# Shaping a minibinder against maleylacetoacetate isomerase

The target is maleylacetoacetate isomerase, an enzyme of tyrosine breakdown, from the nematode Bursaphelenchus xylophilus. Its binding site spans helices and loops, mixing hydrophobic and charged side chains.

Target sequence: MSEPILYSYWHSSCAWRVRIALGLKKIKYQQVHKDLVKDEQCEQKYLDLNPAGYVPVFIHNDHVIPESLAILEYIDEVYPQEPKLIYGDAAQKALIRSLALVIITNIQPFQNFRVTSKHSDDPVKQHDFTKFFIERGFETLEKRLQKTAGKFAVGDQLSLADVCIPPQVHWAGRHHVDMSQYPTIQKINDELSKIPEFIAADEKHQPDTPEEKKY

Starting binder: GFDFDFDNIDLDDIDYDKLTAKDLKDLLKNIKPSERPKLGEIILRFASKHTKGDPEVLEFLEYIMENHPPSEFDTQQMMMLKRFKKKVKRNLQ

A model of the two together, with the target as the first chain:
């Protein structure tokens, strides 16, 4: 059995989610990097693997799995050791997924350059567009987390929702979102940022992180 | 040359039509590390407004892209610059 492979880019929020999950499960994996500035995800060899031309892609036992949510669910199923990321009865699993999906479907797609460049070529308009969707999604997420959160997004146990939060809070910072408007999200992110597996997965600690961005 | 007060400048008040690629190269030579992010934003807005096929603009954008990405640009900003460079190159041909 070969080591699983993650096609990744240090500055990809979606790849970051997968790195967190693999770290939490303590899975050794090989990273294969695609430099998105150089359009390496658009090379024909990569498009044969993932015709959408996005990272991440996860390869495990000859299965080629695109889409970070599908990858995260696959990892949680095939590596059943603690922590489980999707747990409880059907209603609790639905709750966990629905919290993660606010970020995955209602916020992150509007950060993709392929989307923002279709909106406008003006950098100010691209920024305003992305910031609007981050703020709208965080308004929703904040209100929901006020009812579900303890130490983490759902009580005191890590879940899929927590895996999605630090990459999204980082992107909010890049767009100058005022996080004082979202104190529950901020509190959860502060707790997650202390966890070694979350630190190890962040954009500063990847093999392809540019030297000037490493800390 | 241009001499911006980076601590107090409003980026919306800059006349990007009067800036040149040479002005921005000169600013880069003398820029303090703390000012690099704001100069990066100025360069990005300059590039967005100068896609009409000026050979000096193309040379400048190639210089920026080849010198690595500079620490003042994130990945999304670099992707924007690459798109603007492609437009300038297309409009020269």
């Amino acid at each position: 059995m070969s080591e699983p492979i993650l096609y990744s880019y240090w500055h990809s929020s979606c790849a970051w989610r997968v790195r967190i999950a693999l770290g939490l499960k303590k899975i050794k994996y090989q990273q294969v990097h695609k430099d998105l500035v150089k359009d390496e995800q658009c090379e024909q060899k990569y498009l044969d693997l993932n015709p959408a031309g996005y990272v991440p892609v996860f390869i495990h036992n000859d299965h080629v799995i695109p889409e970070s949510l599908a990858i995260l669910e696959y990892i949680d199923e095939v590596y059943p050791q603690e922590p489980k990321l999707i747990y409880g009865d059907a209603a609790q699993k639905a709750l966990i997924r629905s919290l993660a999906l606010v970020i995955i479907t209602n916020i992150q797609p509007f950060q993709n350059f392929r989307v923002t460049s279709k909106h406008s070529d003006d950098p100010v308009k691209q920024h305003d567009f992305t910031k609007f969707f981050i703020e709208r999604g965080f308004e929703t997420l904040e209100k929901r987390l006020q009812k579900t959160a303890g130490k983490f997004a759902v009580g005191d146990q890590l879940s899929l929702a927590d895996v999605c939060i630090p990459p999204q809070v980082h992107w909010a910072g890049r767009h100058h979102v005022d996080m004082s408007q979202y104190p529950t999200i901020q509190k959860i992110n502060d707790e997650l940022s202390k966890i070694p597996e979350f630190i190890a997965a962040d954009e500063k600690h990847q093999p392809d992180t540019p030297e000037e961005k490493k800390y | 040359g241009f001499d911006f007060d980076f601590d107090n400048i409003d980026l919306d008040d800059i006349d990007y039509d009067k800036l040149t690629a040479k002005d921005l190269k000169d600013l880069l030579k003398n820029i303090k590390p703390s000012e690099r992010p704001k100069l990066g934003e100025i360069i990005l807005r300059f590039a967005s407004k100068h896609t009409k096929g000026d050979p000096e603009v193309l040379e400048f954008l190639e210089y920026i892209m080849e010198n690595h990405p500079p620490s003042e640009f994130d990945t999304q900003q670099m992707m924007m610059l690459k798109r603007f460079k492609k437009k300038v190159k297309r409009n020269l041909q």

The 93-residue binder meets this site with helix 2, helix 4 and the loop leading into helix 4. All structures and binding effects here are computed, not measured. Each design adds mutations to the incumbent, the best binder so far, and is compared with it.

## The face of helix 4

The first design changes M to Q at position 78 and R to N at position 83. Basically, the pair pushes predicted binding nowhere, and the incumbent stays. Binder Q78 still rests on target V37, and binder N83 on target F113, suggesting that polar side chains can also supply this packing.

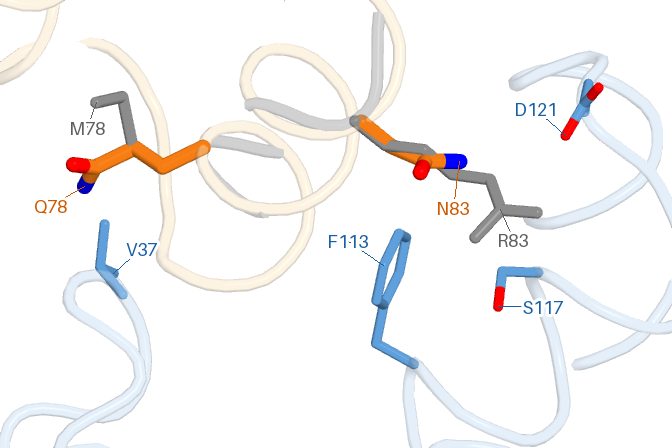
The mutations at 78 and 83 near target V37, F113, S117 and D121, with old side chains gray, new ones orange and target residues blue. Throughout, dashed lines are the polar contacts of just the one model drawn; the text goes by what most predictions agree on, which may be fewer bonds.

Next comes K to Y at position 82. What this does, basically, is reduce predicted binding, so lysine stays. Binder K82 hydrogen-bonds to the backbone of target V37 and forms a salt bridge with target D39. The variant has no reliable modelled pose, but neutral tyrosine cannot replace that charge pairing.

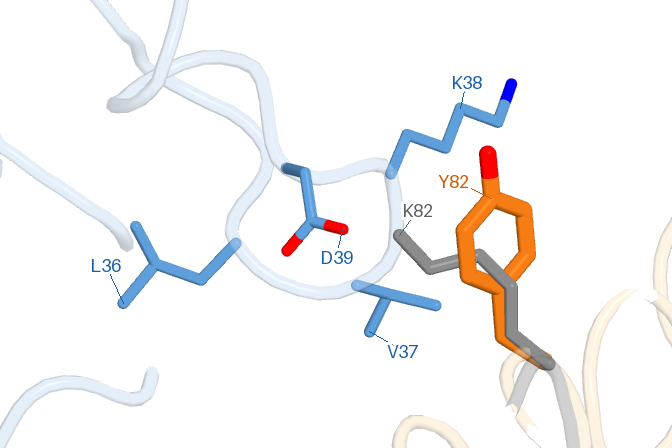
K to Y at position 82, with target L36, V37, K38 and D39.

## Helix 2 and the loop

In helix 2, take S to Y at position 48. Benchmarked against the incumbent, this variant ranks higher for predicted binding and replaces it. Serine touches only target P123, whereas tyrosine also covers target D121 and D122. Aromatic rings pack well against proline, and the broader coverage plausibly explains the gain.

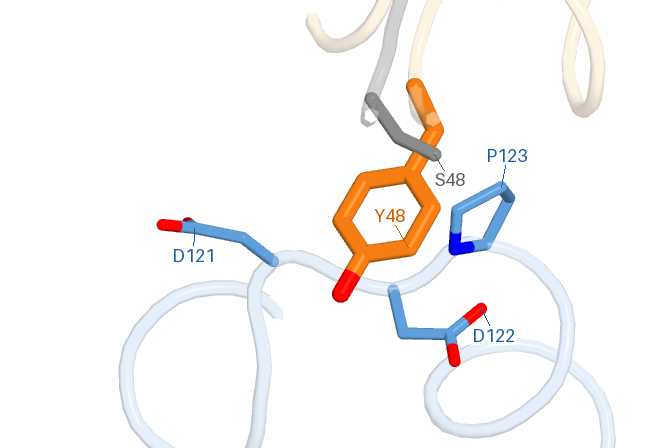
S to Y at position 48, with target D121, D122 and P123.

In the loop, the next mutation is P to W at position 70. The change seems to help predicted binding and is carried forward. Proline makes no lasting contact. Tryptophan lies against target W10, V37, P210, E212 and K213, and its backbone hydrogen-bonds to K213. The large ring probably uses surface that proline leaves uncovered.

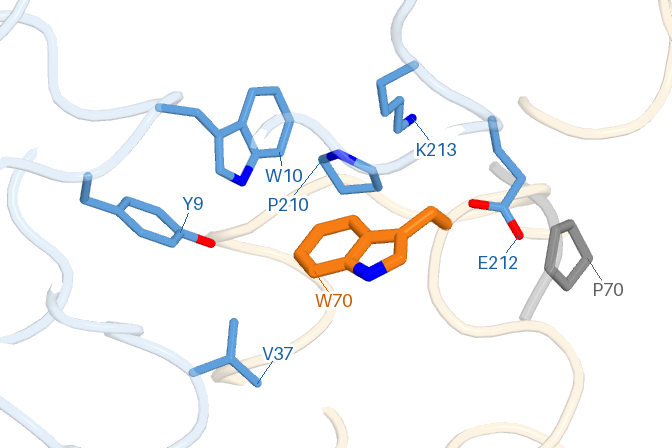
P to W at position 70, with the old binder laid onto the new pose beside target Y9, W10, V37, P210, E212 and K213.

Further along the loop is D to V at position 74. What happens to predicted binding is that it falls steeply, so aspartate stays. Binder D74 packs against target R174 and forms a salt bridge with it. The variant cannot be placed with confidence, but a likely cause is that valine offers the arginine no countercharge.

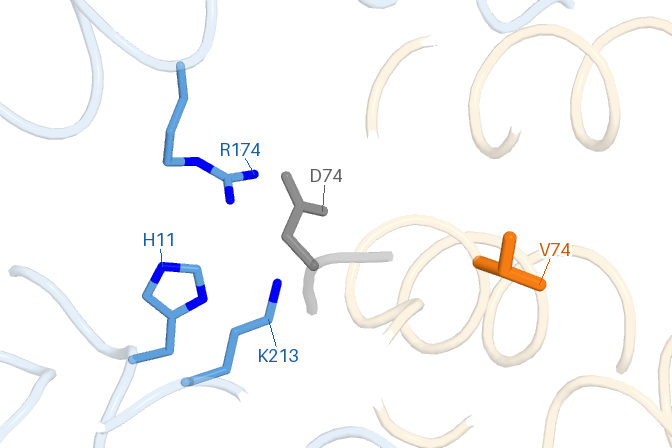
D to V at position 74, laid onto the earlier design's pose beside target H11, R174 and K213.

## Helix 4 and its neighbors

Now consider R to Q at position 83. Basically, this leaves predicted binding level, and arginine is retained. In the current incumbent, R83 packs on target F113, hydrogen-bonds to S117 and pairs with D121. Glutamine keeps only the packing, so those polar links appear to add little, perhaps because water competes for them.

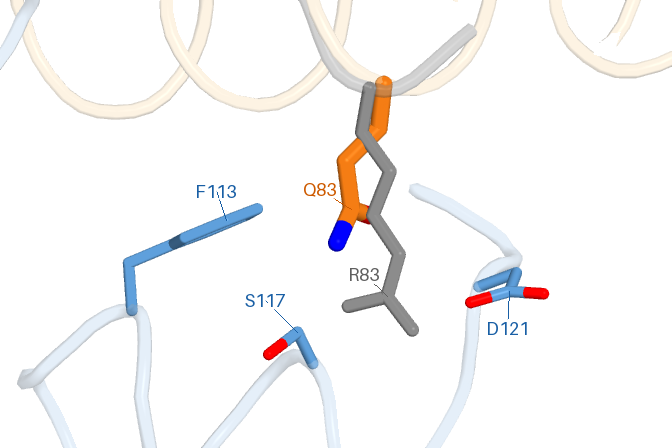
R to Q at position 83, with target F113, S117 and D121.

The following design combines D to Y at position 74 with F to Y at position 84. What the pair does, basically, is weaken predicted binding, and it is dropped. Binder Y74 touches target H11, W171 and R174 but forfeits the salt bridge. Binder Y84 trades packing on target P123 for a hydrogen bond to the D121 backbone. The lost charge fits the valine result, although either mutation could contribute.

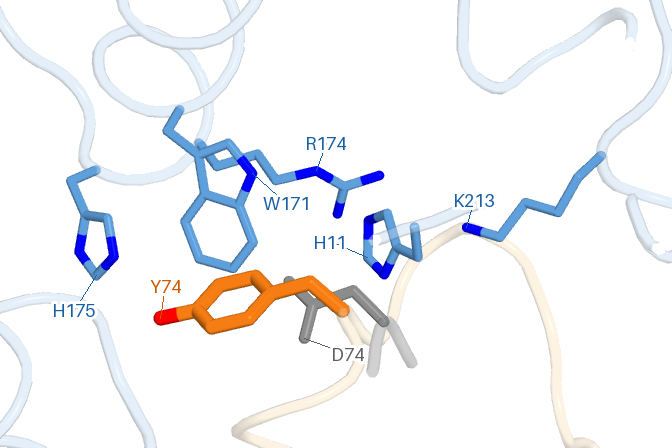
D to Y at position 74, with target H11, W171, R174, H175 and K213.

Next are E to K at position 41, in helix 2, and S to D at position 71, in the loop. Benchmarked against the incumbent, this variant ranks lower for predicted binding and is set aside. Binder K41 hydrogen-bonds to target H176, which glutamate only grazes. However, binder D71 brings a negative charge close to target E212, which serine merely brushes. Repulsion is a plausible cause, though it is not tested alone.

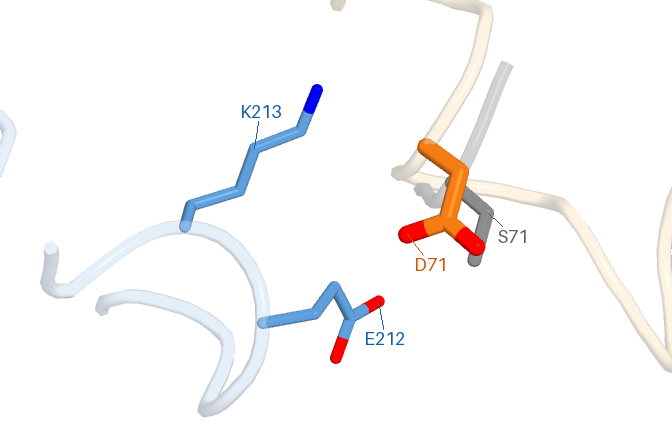
S to D at position 71, with target E212 and K213.

Back in helix 4, a design pairs Q to N at position 76 with M to I at position 78. The change seems to help in the predictions, giving a new incumbent. Binder Q76 hydrogen-bonds to target T116, while the shorter asparagine bonds to the backbone of target Q111 and packs on W171. Isoleucine keeps methionine's contact with target V37, and binder H68 gains a hydrogen bond to target E212. Neither mutation can be credited separately.

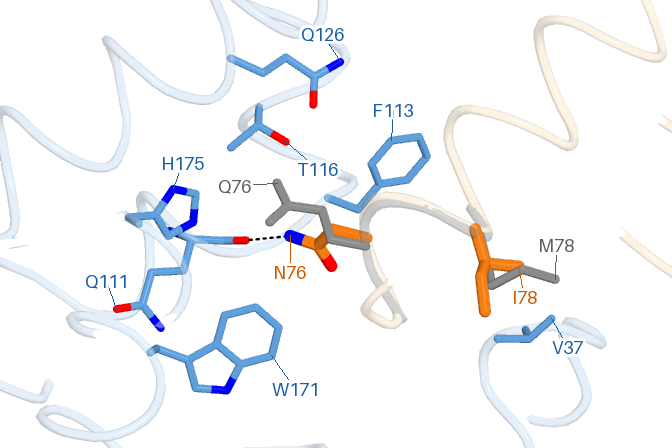
The mutations at 76 and 78, with target V37, Q111, F113, T116, Q126, W171 and H175.

Then come E to A at position 41 and T to S at position 75. What happens to predicted binding is that it goes down, and both are discarded. Alanine loses the hydrogen bond that binder E41 now makes to target H176. Binder T75 hydrogen-bonds to target Y9 and H11; serine keeps the Y9 bond but only packs on H11. Binder W70 also loses touch with target W10 and V37. Threonine's methyl group may help seat this region, but the blame could be shared.

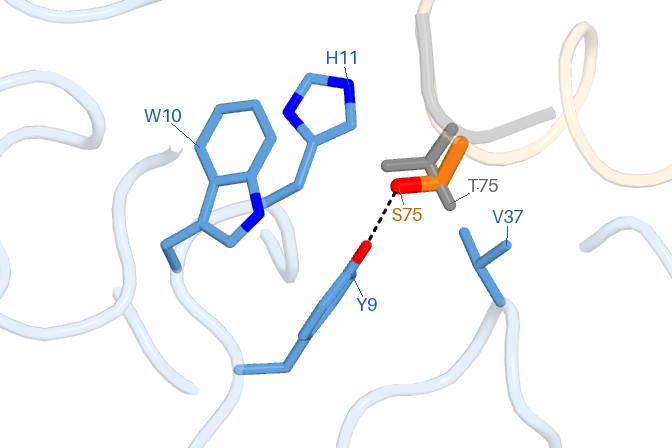
T to S at position 75, with target Y9, W10, H11 and V37.

## The middle of helix 4

Here a design makes M to L at position 79 and M to R at position 80. Basically, the pair pushes predicted binding downward, so the incumbent holds. Leucine keeps target F113 but loses L36. Binder M80 packs on target F113, P123 and Q126. Arginine gives up P123 while adding a salt bridge to target D121 and hydrogen bonds to Q126 and the S120 backbone. More polar contacts need not mean a better interface.

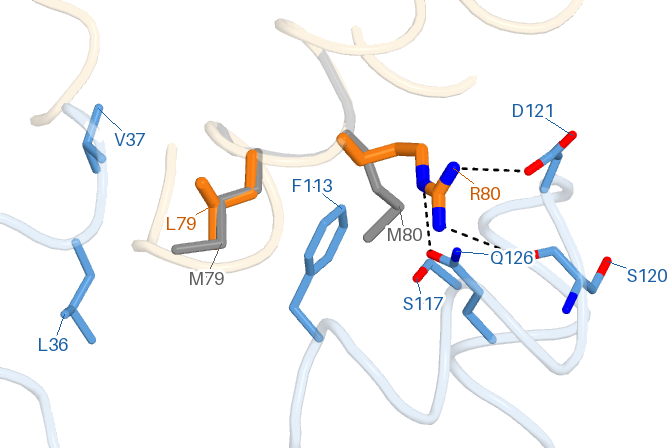
The mutations at 79 and 80, with target L36, V37, F113, S117, S120, D121 and Q126.

The next design has M to L at position 79 alone. What it does, basically, is leave predicted binding about as it was, and it is not adopted. Leucine again keeps target F113 and loses L36. This points to R80 as the problem in the preceding pair, perhaps because its new bonds cannot repay the cost of burying a charge.

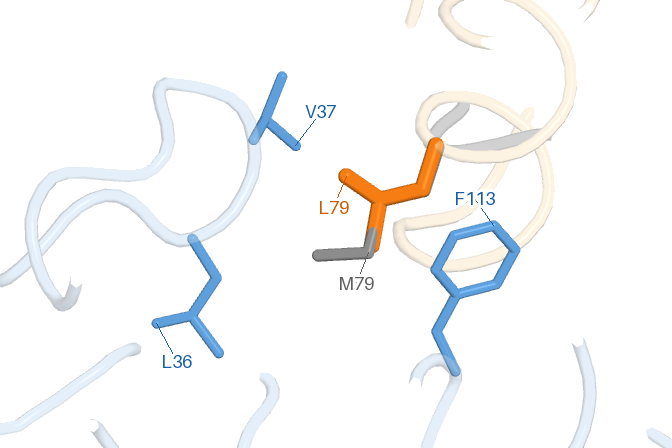
M to L at position 79, with target L36, V37 and F113.

## Across the loop and helix 4

Now take E to F at position 72 with I to L at position 78. Benchmarked against the incumbent, this variant ranks higher for predicted binding and takes over. Neither residue at loop position 72 touches the target steadily, and both at 78 pack on target V37. Nearby, binder M79 gains V37, while binder D74 swaps target W171 for H11. These contacts do not clearly explain the gain or assign it to either mutation.

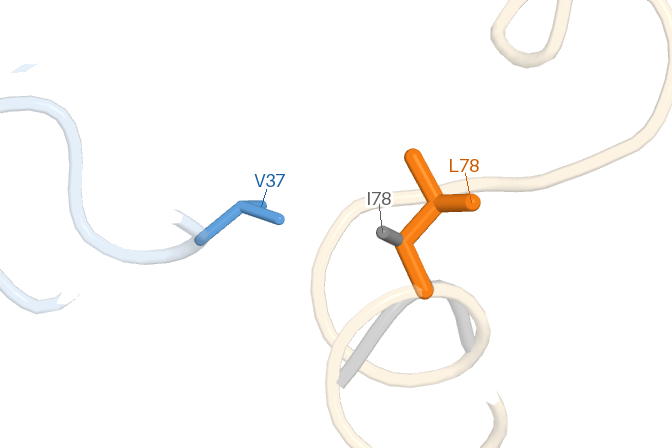
I to L at position 78, with target V37.

On this background come M to L at position 79 and R to N at position 83. The change seems to do next to nothing to predicted binding and is left out. Leucine retains target V37 and F113 but not L36. Asparagine loses arginine's hydrogen bond to target S117 and hardly reaches F113. Both positions again look tolerant.

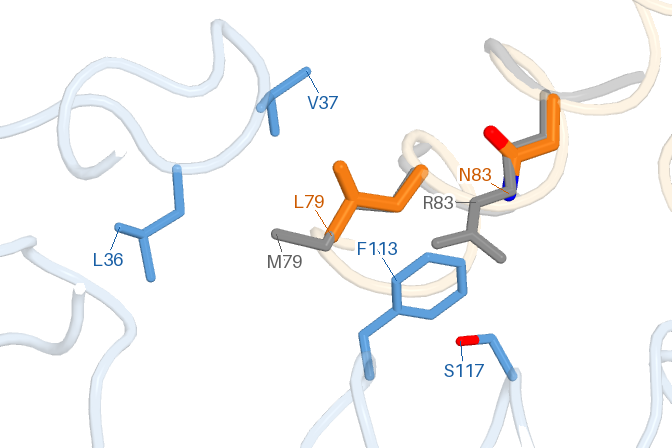
The mutations at 79 and 83, with target L36, V37, F113 and S117.

Another design joins W to Q at position 70 with N to D at position 76. What happens to predicted binding is that it drops, so the incumbent remains. Glutamine preserves the contacts with target P210, E212 and K213 but loses W10 and V37. Aspartate packs on target W171 but lacks the amide hydrogen for asparagine's bond to the Q111 backbone. Either loss could matter.

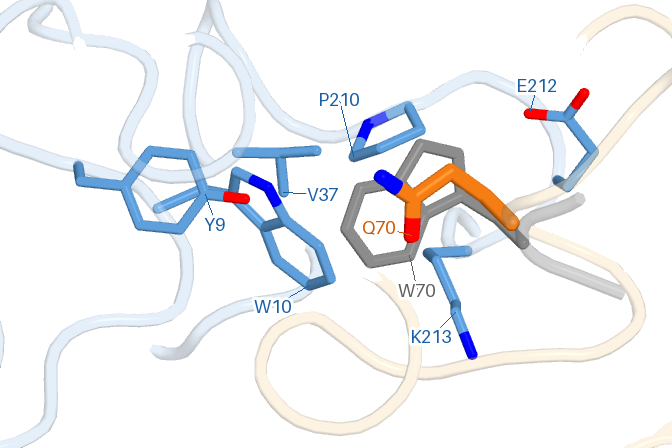
W to Q at position 70, with target Y9, W10, V37, P210, E212 and K213.

## The whole interface

The best design carries Y48, W70, F72, N76 and L78. Its predicted binding is far better than the starting binder's, and its interface is modelled with confidence.

Final binder: GFDFDFDNIDLDDIDYDKLTAKDLKDLLKNIKPSERPKLGEIILRFAYKHTKGDPEVLEFLEYIMENHPWSFFDTNQLMMLKRFKKKVKRNLQ

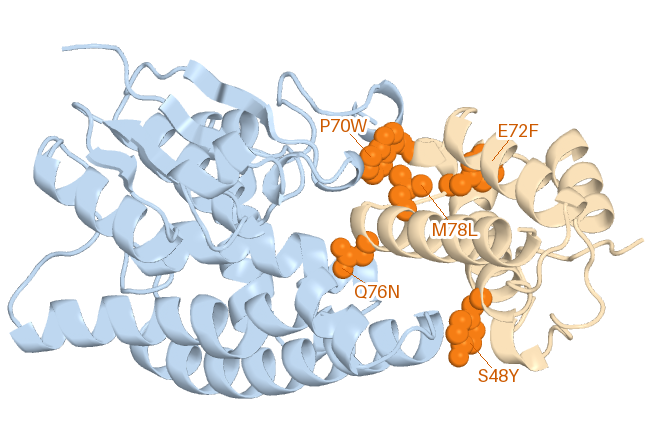
The final complex, with the target pale blue, the binder pale orange and side chains that differ from the start as orange spheres.

The predictions favor large aromatics at binder position 48, over target D121 to P123, and at 70, reaching target W10 and V37. They also favor charge pairing from binder D74 to target R174 and from binder K82 to target D39.

With less certainty, since the evidence comes from paired mutations, they favor threonine at 75 for target Y9 and H11, asparagine at 76 for the target Q111 backbone, leucine at 78 against target V37 together with phenylalanine at 72, and methionine at 80 against target F113 and P123. Position 79 accepts methionine or leucine, and 83 accepts arginine, glutamine or asparagine.

The predictions argue against removing the charges at 74 and 82, and probably against arginine at 80 or an acid at 71 beside target E212.